The starting design was an antibody Fv directed at the small ribosomal subunit protein bS20 from Chloroflexota. It sat against two helices of the target and the loop between them, with the heavy chain mainly over the loop and the light chain along the helices. All structures and binding outcomes described here were predicted by computer, not measured.

Target sequence: MPSLKSNRSQSNKYNVNLSIKTAIKSSITRLRNSVSAKDSAEETEKLLREASKVLDRAAKKNVIHKNNASRKKSRLQQLVNKSK

Starting design: VH: QVQLQESGAELVRPGASVKLSCKASGYTFTLYNMNWVKQRPGQGLEWIGNIYPKDGETNYNQKFKDKATLTVDKSSNTAYIQLSSPTSEDSAVYYCTRGGSGDGYWGQGTTLTVSA VL: DIQLTQSPALMSASPGEKVTMTCSASSSIQVVYWYQQKPRSSPKPWIYLTNSLVSGVPARFSGSGSGTSYSLTISSMEAEDAATYYCQQKYKGIPTFGGGTKLELK

A model of the two together, with the target as the first chain:
Amino acid sequence: MPSLKSNRSQSNKYNVNLSIKTAIKSSITRLRNSVSAKDSAEETEKLLREASKVLDRAAKKNVIHKNNASRKKSRLQQLVNKSK
Amino acid sequence: QVQLQESGAELVRPGASVKLSCKASGYTFTLYNMNWVKQRPGQGLEWIGNIYPKDGETNYNQKFKDKATLTVDKSSNTAYIQLSSPTSEDSAVYYCTRGGSGDGYWGQGTTLTVSA
Amino acid sequence: DIQLTQSPALMSASPGEKVTMTCSASSSIQVVYWYQQKPRSSPKPWIYLTNSLVSGVPARFSGSGSGTSYSLTISSMEAEDAATYYCQQKYKGIPTFGGGTKLELK
């Protein structure tokens, strides 16, 4: 049976993973809201950079696959480009 | 540099429709929402609505949908707010504002006074 | 609609004092925006995306917060900082503003 340390370690990994996935969702939501609101290019580009940064870090930590991160970044860039 | 130049102060009688203007310069007028904000003494700021000049799409605060009509003239880069059937409750400063806060811009405000 | 409640409504501070004012949202929001307004002037964008200073805003200003609780802080009060400060949210439902905090020089 798993030890107490093993259970705590797996619980911590789950919580970190959830936190990173929540940050991805939150950063993408902020960007989409900014685009829908017709915010300035400065504000929208900053949010795009933040979302890209979160996606890259998630891929580096193996929370999401590198290809998933690249696909999401490409789609977000297209969203911003279309709004211009 | 971005400028939003609003029309001058207005004094109107109750019931007489009034139209305020906001002339924009220094950016591509059609690519940004133009917002209108009401400020009454002691009552802070209320968002009235916005208009996207490229296609004329409007969004209104429900409180103002029967009071305010937002329009634009793309050829003159001018946004308008028309207030129907004004009452003393409509006496306020009206601002036009563009975009997000990072490079957001506000007009100087137009004071509307509806005589008693 | 999201209600933003600013506290305190009125405060005063002497030059050099640390000033903190709050903006509380009726439900969770993602970011707030702050505006400074002086008499007979339009509101000026001051802080955007919760914690980013608008160009030209003195470094003594900062913003923080998340969820339902946000704040604006002045690390050391200056006479020119006397003004009314408004918070705003604009992404959850229609844009809404707080009632303002009037900051006076003591």

Heavy- and light-chain residues carry the prefixes H: and L:, and target residues have none. Numbering runs sequentially along each chain rather than following an antibody scheme.

At the loop, H:Asn33 and H:Tyr52 lay against Lys38, and H:Asp103 hydrogen-bonded to Ser40. L:Lys90 formed salt bridges with Asp39 and Glu43, while L:Tyr33 also hydrogen-bonded to Glu43 and L:Gln30 rested on Arg30. This design served as the initial running best.

The first mutant combined H:p.Asn33Gln and L:p.Leu49Ser. H:Asn33, in CDR-H1, had hydrogen-bonded to the Ala37 backbone, and L:Leu49, in CDR-L2, had rested against Glu43, Lys46 and Leu47. The predicted outcome for binding was a decline. The mutant could not be placed reliably on the target. A longer amide may have overshot the backbone, or serine may have left the helix uncovered.

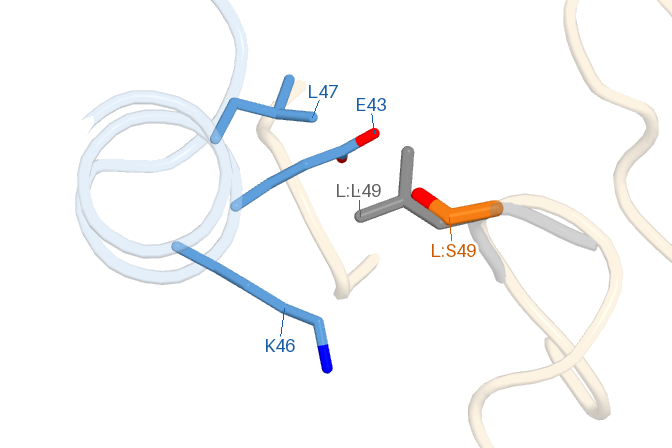
L:p.Leu49Ser is overlaid on the earlier design's pose near Glu43, Lys46 and Leu47, with the old side chain gray, the new one orange and target residues blue. The close-ups each come from a single predicted structure, whose polar contacts are dashed; some don't hold up in repeat predictions, and the text doesn't count them.

H:p.Tyr52His, L:p.Tyr48Leu and L:p.Tyr91Asp replaced three tyrosines. H:Tyr52 in CDR-H2 had lain against Lys38, and the framework residue L:Tyr48 had grazed Glu42 and Lys46. L:Tyr91 in CDR-L3 had covered Asn33 and Ser34 and hydrogen-bonded to Asp39 and Glu43. The computed verdict was detrimental. No dependable pose emerged. An aspartate facing two carboxylates was a plausible cause, though not an isolated one.

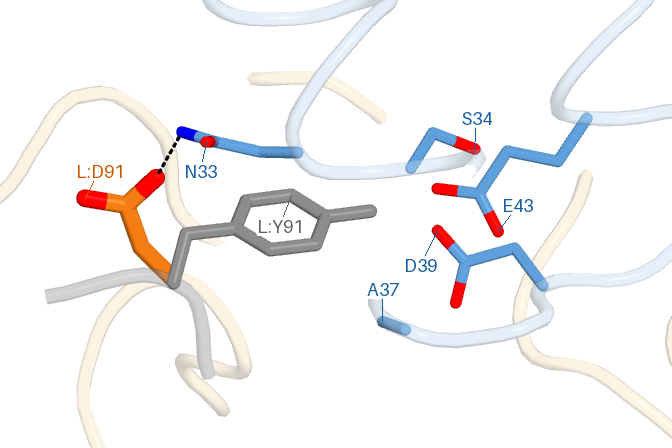
L:p.Tyr91Asp is shown with Asn33, Ser34, Ala37, Asp39 and Glu43.

H:p.Ser101Arg and L:p.Val31Asp altered a CDR-H3 serine that had brushed Glu43 and a CDR-L1 valine that had brushed Arg30. This mutant was predicted to be a stronger binder, and it became the running best. L:Asp31 formed a salt bridge with Arg30, whereas H:Arg101 only skimmed Glu42. L:Gln30 gained a hydrogen bond to Ser26, while L:Lys90 lost its bridge to Glu43 and L:Tyr91 left Ser34. The new charge pair was the likelier source of the gain, although the mutations were not separated.

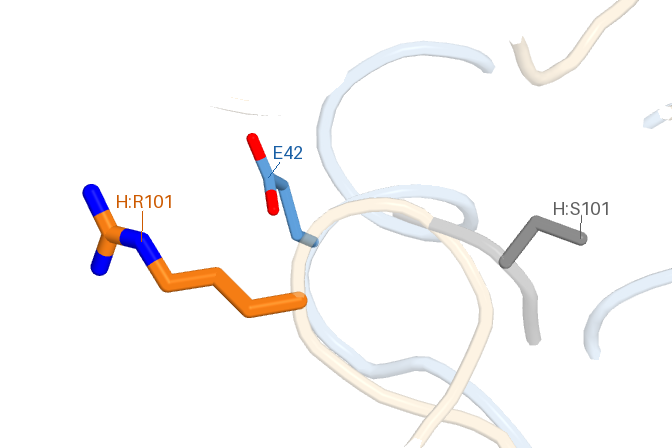
H:p.Ser101Arg is shown beside Glu42, with the old binder overlaid on the new pose.

The next mutant carried H:p.Arg101Glu, L:p.Leu49Lys and L:p.Ser52Thr. H:Arg101 had lightly touched Glu42, L:Leu49 had lightly touched Arg30 and Leu47, and L:Ser52 in CDR-L2 had no stable partner. The modelled outcome for engagement of the target was a loss. H:Glu101 lay against Glu43 and near Asp39. L:Lys49 bridged to Glu50 but approached Lys46, and L:Thr52 remained unengaged. Repulsion between like charges may have outweighed the new bridge.

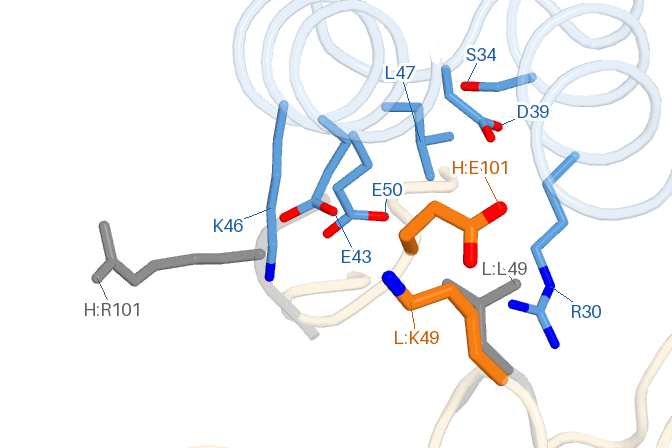
H:p.Arg101Glu and L:p.Leu49Lys are shown with Arg30, Ser34, Asp39, Glu43, Lys46, Leu47 and Glu50, with the old binder overlaid on the new pose.

H:p.Gly99His and L:p.Lys90Asn changed a CDR-H3 glycine at the edge of Asp39 and Ser40 and the CDR-L3 lysine paired with Asp39. Together they were predicted to weaken the interaction greatly. The binder's position became uncertain. Asparagine could not replace the positive charge, and histidine may have crowded the target loop.

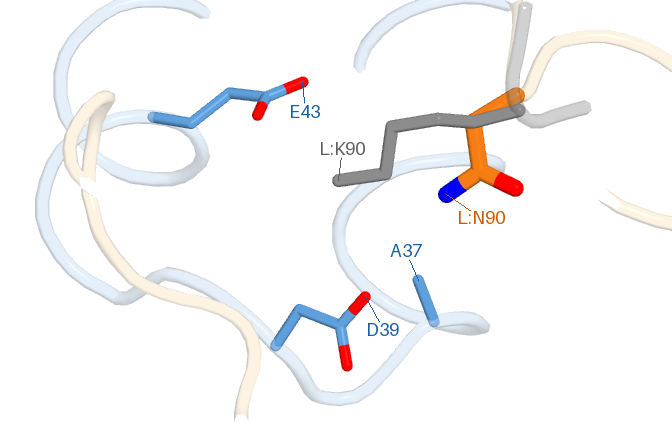
L:p.Lys90Asn is overlaid on the earlier design's pose near Ala37, Asp39 and Glu43.

H:p.Gly99Gln was then combined with L:p.Tyr48Arg and L:p.Tyr91Ser. Besides the glycine by Asp39 and Ser40, these replaced a tyrosine grazing Lys46 and another covering Asn33 and Ala37, respectively. Predicted binding dropped steeply. Again no trustworthy pose was found. There may have been little room for a side chain at H:99, and serine lacked the broad ring of L:Tyr91.

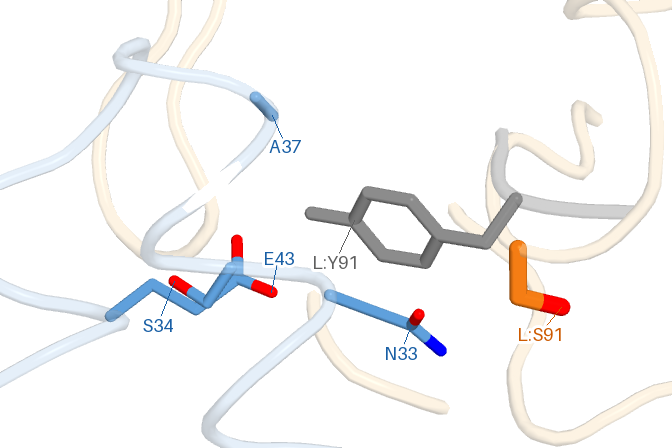
L:p.Tyr91Ser is overlaid on the earlier design's pose near Asn33, Ser34, Ala37 and Glu43.

Three light-chain mutations followed: L:p.Asp31Gly, L:p.Ser52Ala and L:p.Tyr91Phe. The aspartate had paired with Arg30, the serine had no lasting contact, and the tyrosine had rested on Asn33 and Ala37. The expected outcome for binding was a large decline. The complex was left without a well-defined arrangement. Phenylalanine kept the ring, so suspicion fell on the lost charge, though the missing tyrosine hydroxyl could also have mattered.

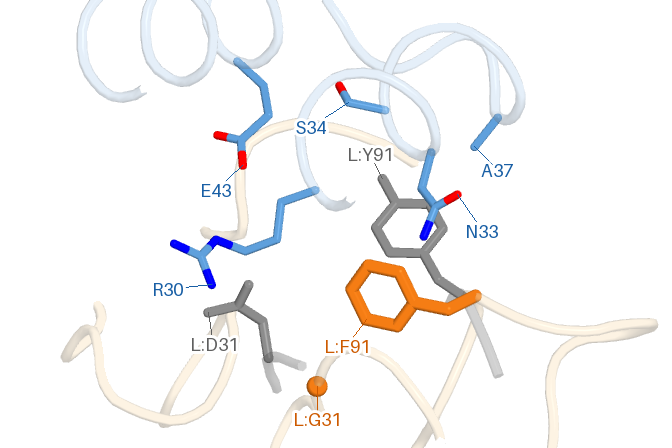
L:p.Tyr91Phe and L:p.Asp31Gly are shown with Arg30, Asn33, Ser34, Ala37 and Glu43.

L:p.Asp31Asn was assessed alone, at the residue bridging to Arg30. The predicted verdict was strongly detrimental. No reliable placement was obtained. Asparagine has nearly the shape of aspartate but is neutral, which suggested that this design depended on the charge itself.

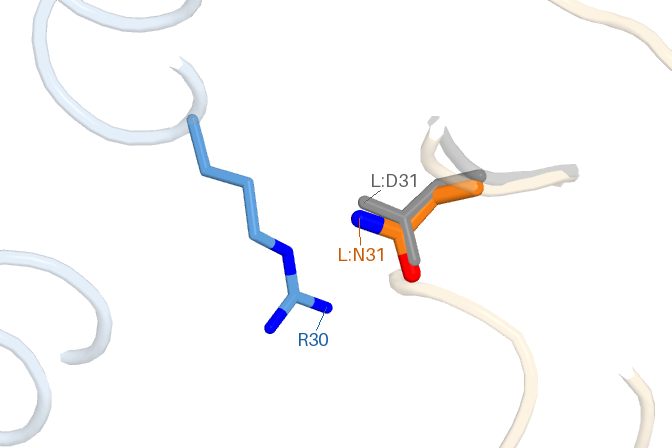
L:p.Asp31Asn is overlaid on the earlier design's pose beside Arg30.

H:p.Asn33Leu and L:p.Asp31Leu replaced the residues bonded to the Ala37 backbone and to Arg30, respectively. As a variant of the running best, this mutant was a far weaker binder in the prediction. Its pose was unresolved. A leucine side chain offers neither hydrogen bonds nor charge, so it probably served neither polar partner.

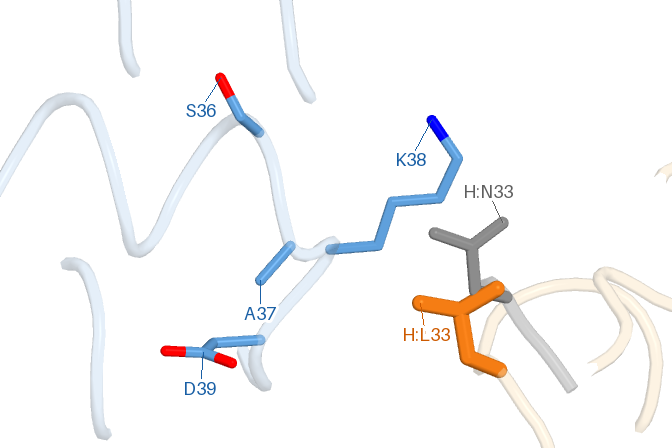
H:p.Asn33Leu is shown with Ser36, Ala37, Lys38 and Asp39.

H:p.Tyr52Arg, L:p.Tyr33Phe and L:p.Tyr91His came next. H:Tyr52 had lain against Lys38, L:Tyr33 in CDR-L1 had no consistent contact in the running best, and L:Tyr91 had covered Asn33 and Ala37. The computed outcome for target engagement was a loss. H:Arg52 sat near Lys38, L:Phe33 grazed Glu43, and L:His91 lay against Asp39 and hydrogen-bonded to it. L:Gln30 exchanged its bond to Ser26 for bonds to Asn33 and the Arg30 backbone, and L:Tyr48 settled on Glu42. These additions apparently did not offset the lost tyrosine contacts and the positive charge beside Lys38.

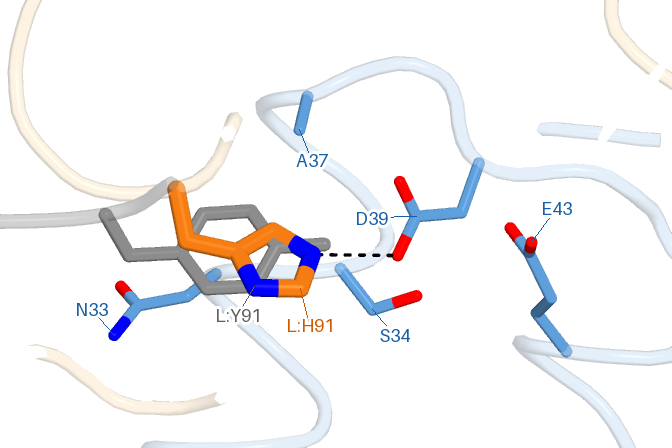
L:p.Tyr91His is shown with Asn33, Ser34, Ala37, Asp39 and Glu43.

H:p.Leu31Lys and L:p.Tyr48Arg changed a CDR-H1 leucine in marginal contact with Lys38 and the framework tyrosine in marginal contact with Lys46. The pair was predicted to strengthen the interaction, and both mutations entered the running best. The pose shifted and H:Arg101 came to rest on Ala37, but neither new side chain held a steady contact. The contacts therefore did not explain the gain.

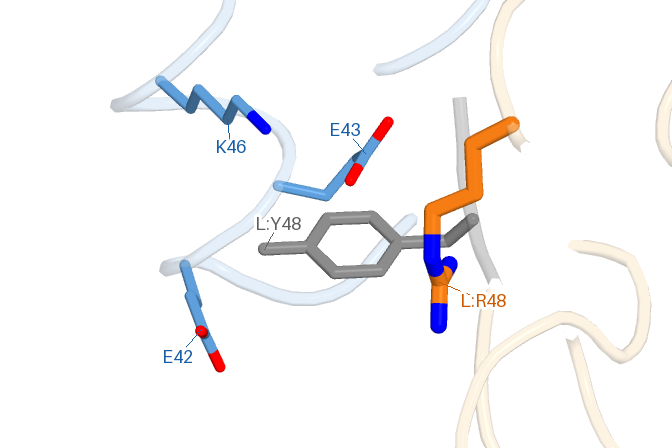
L:p.Tyr48Arg is shown with Glu42, Glu43 and Lys46.

L:p.Asp31Asn was applied to this new background, where the aspartate still paired with Arg30. Modelled binding dropped sharply. As before, the mutant could not be positioned with confidence, suggesting that the shifted pose also relied on the salt bridge.

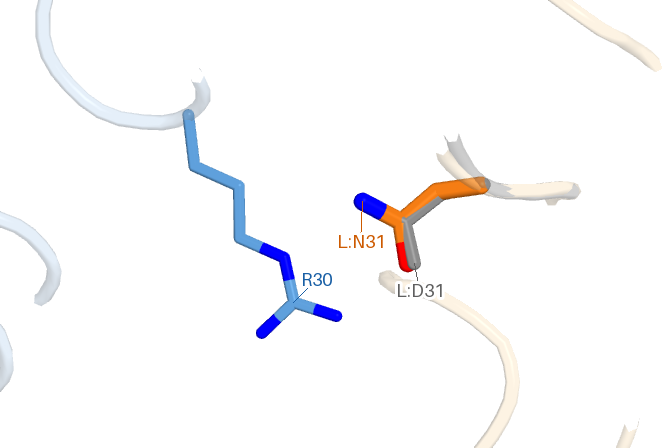
L:p.Asp31Asn is shown next to Arg30, with the mutant overlaid on the earlier design's pose.

A single mutation, H:p.Tyr32Asp, was made to a CDR-H1 residue resting on Ser40. The predicted outcome for binding was an improvement, and the mutation was carried forward. H:Asp32 kept the Ser40 contact, while L:Arg48 gained a salt bridge with Glu43 and came near the like-charged Lys46. The benefit may have been indirect, with the smaller side chain allowing the binder to settle differently.

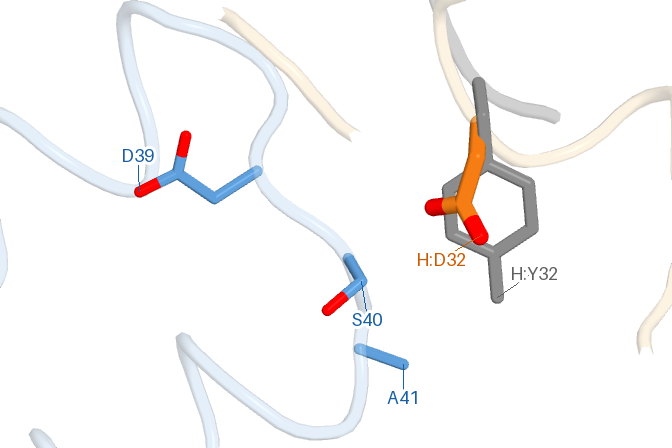
H:p.Tyr32Asp is shown with Asp39, Ser40 and Ala41.

H:p.Tyr52Phe and L:p.Asp31Leu altered the ring against Lys38 and the carboxylate paired with Arg30. The computed verdict was heavily detrimental. No credible pose remained. Removal of the L:31 charge was probably enough to account for this, so little could be concluded about phenylalanine at H:52.

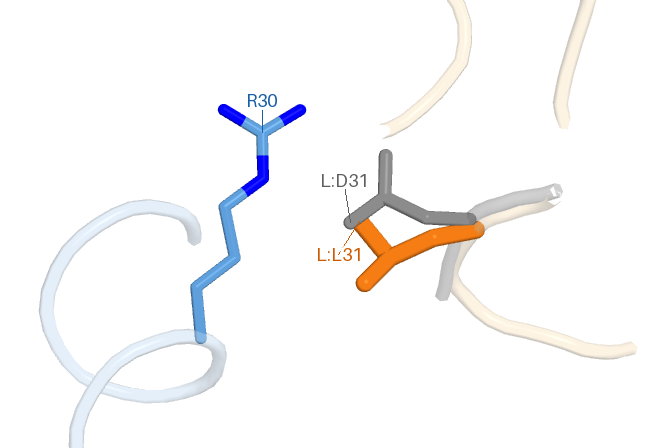
L:p.Asp31Leu is overlaid on the earlier design's pose beside Arg30.

H:p.Asn33Arg and L:p.Leu49Gly replaced an asparagine that by then only brushed Ala37 and Lys38 and a leucine lying against Arg30 and Leu47. This mutant was expected to be a much weaker binder than the running best. H:Arg33 sat close to Lys38, the L:Gly49 backbone hydrogen-bonded to Arg30, and L:Gln30 lost its bond to Ser26. Charge repulsion and the loss of nonpolar cover over Leu47 could each have contributed.

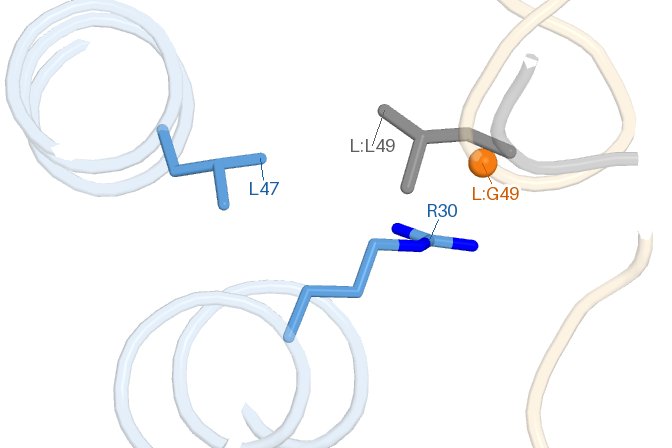
L:p.Leu49Gly is shown with Arg30 and Leu47.

H:p.Asp32Tyr, H:p.Arg101Ser and L:p.Arg48Tyr restored three starting residues. H:Asp32 had rested on Ser40, H:Arg101 had skimmed Ala37 and Asp39, and L:Arg48 had bridged to Glu43 near Lys46. The predicted outcome for engagement of the target was an improvement, and this mutant became the running best.

The pose shifted again. H:Tyr32 spanned Lys38, Asp39 and Ser40, H:Ser101 hydrogen-bonded to Glu43, and L:Tyr48 hydrogen-bonded to Glu42 while lying against Glu43 and Lys46. H:Lys31 reached Lys84, H:Asn33 formed a backbone-to-backbone hydrogen bond with Lys38, and H:Asp103 closed onto Ser40. H:Glu57 lost a salt bridge with Lys38, and L:Gln30 left Ser26 and Thr29. The three residues may have fitted the loop and adjoining helix better as a set, which would explain why H:Tyr32 was accommodated here although replacing it had helped earlier.

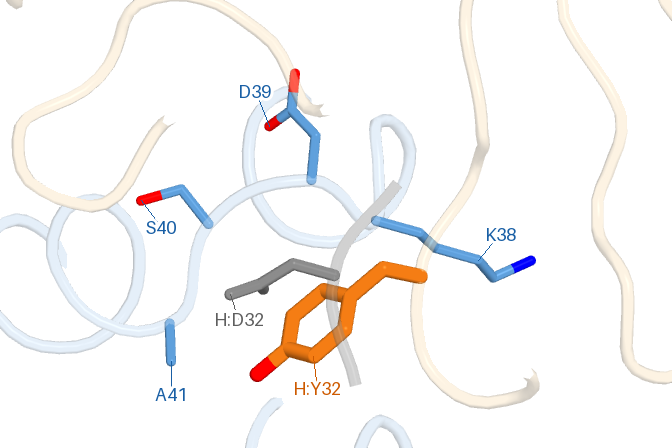
H:p.Asp32Tyr is shown with Lys38, Asp39, Ser40 and Ala41.

This last mutant was the best design overall. It had a confidently modelled interface and was predicted to bind far better than the start, from which it differed only by H:p.Leu31Lys and L:p.Val31Asp.

Final design: VH: QVQLQESGAELVRPGASVKLSCKASGYTFTKYNMNWVKQRPGQGLEWIGNIYPKDGETNYNQKFKDKATLTVDKSSNTAYIQLSSPTSEDSAVYYCTRGGSGDGYWGQGTTLTVSA VL: DIQLTQSPALMSASPGEKVTMTCSASSSIQDVYWYQQKPRSSPKPWIYLTNSLVSGVPARFSGSGSGTSYSLTISSMEAEDAATYYCQQKYKGIPTFGGGTKLELK

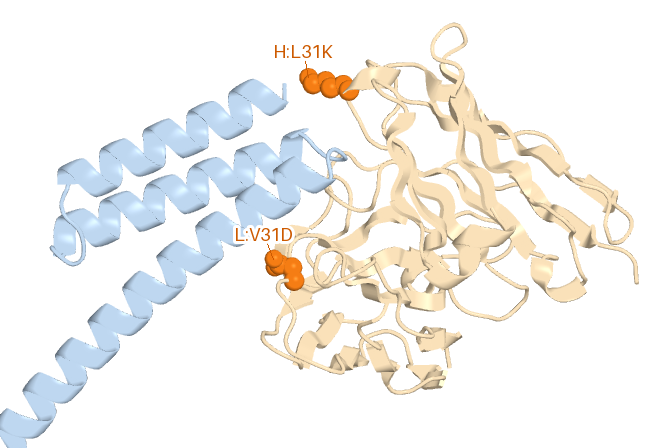
The whole final complex is shown with the target pale blue, the binder pale orange and the side chains that differ from the start as orange spheres.

For this target, the predictions most clearly favored a negative charge at L:31 opposite Arg30. Once that aspartate was present, every mutant that removed it lost its pose, even with asparagine as the only change.

The remaining preferences rested on combined mutations and final contacts, so they were less certain. The acidic patch of Asp39, Glu42 and Glu43 suited a lysine at L:90 and hydroxyl groups from L:Tyr33, L:Tyr48, L:Tyr91 and H:Ser101. The loop from the end of the helix at Ala37 to Ser40 suited a short amide at H:33, aromatic rings at H:32 and H:52, and the hydrogen bonds of H:Asp103. Leucine at L:49 supplied nonpolar cover for Leu47, and lysine at H:31 accompanied the gain without a clear chemical reason. The predictions generally disfavored arginine at H:33 or H:52 beside Lys38, new acids at H:101 or L:91 facing Asp39 and Glu43, bulky replacements for H:Gly99, and small or charged residues at L:49.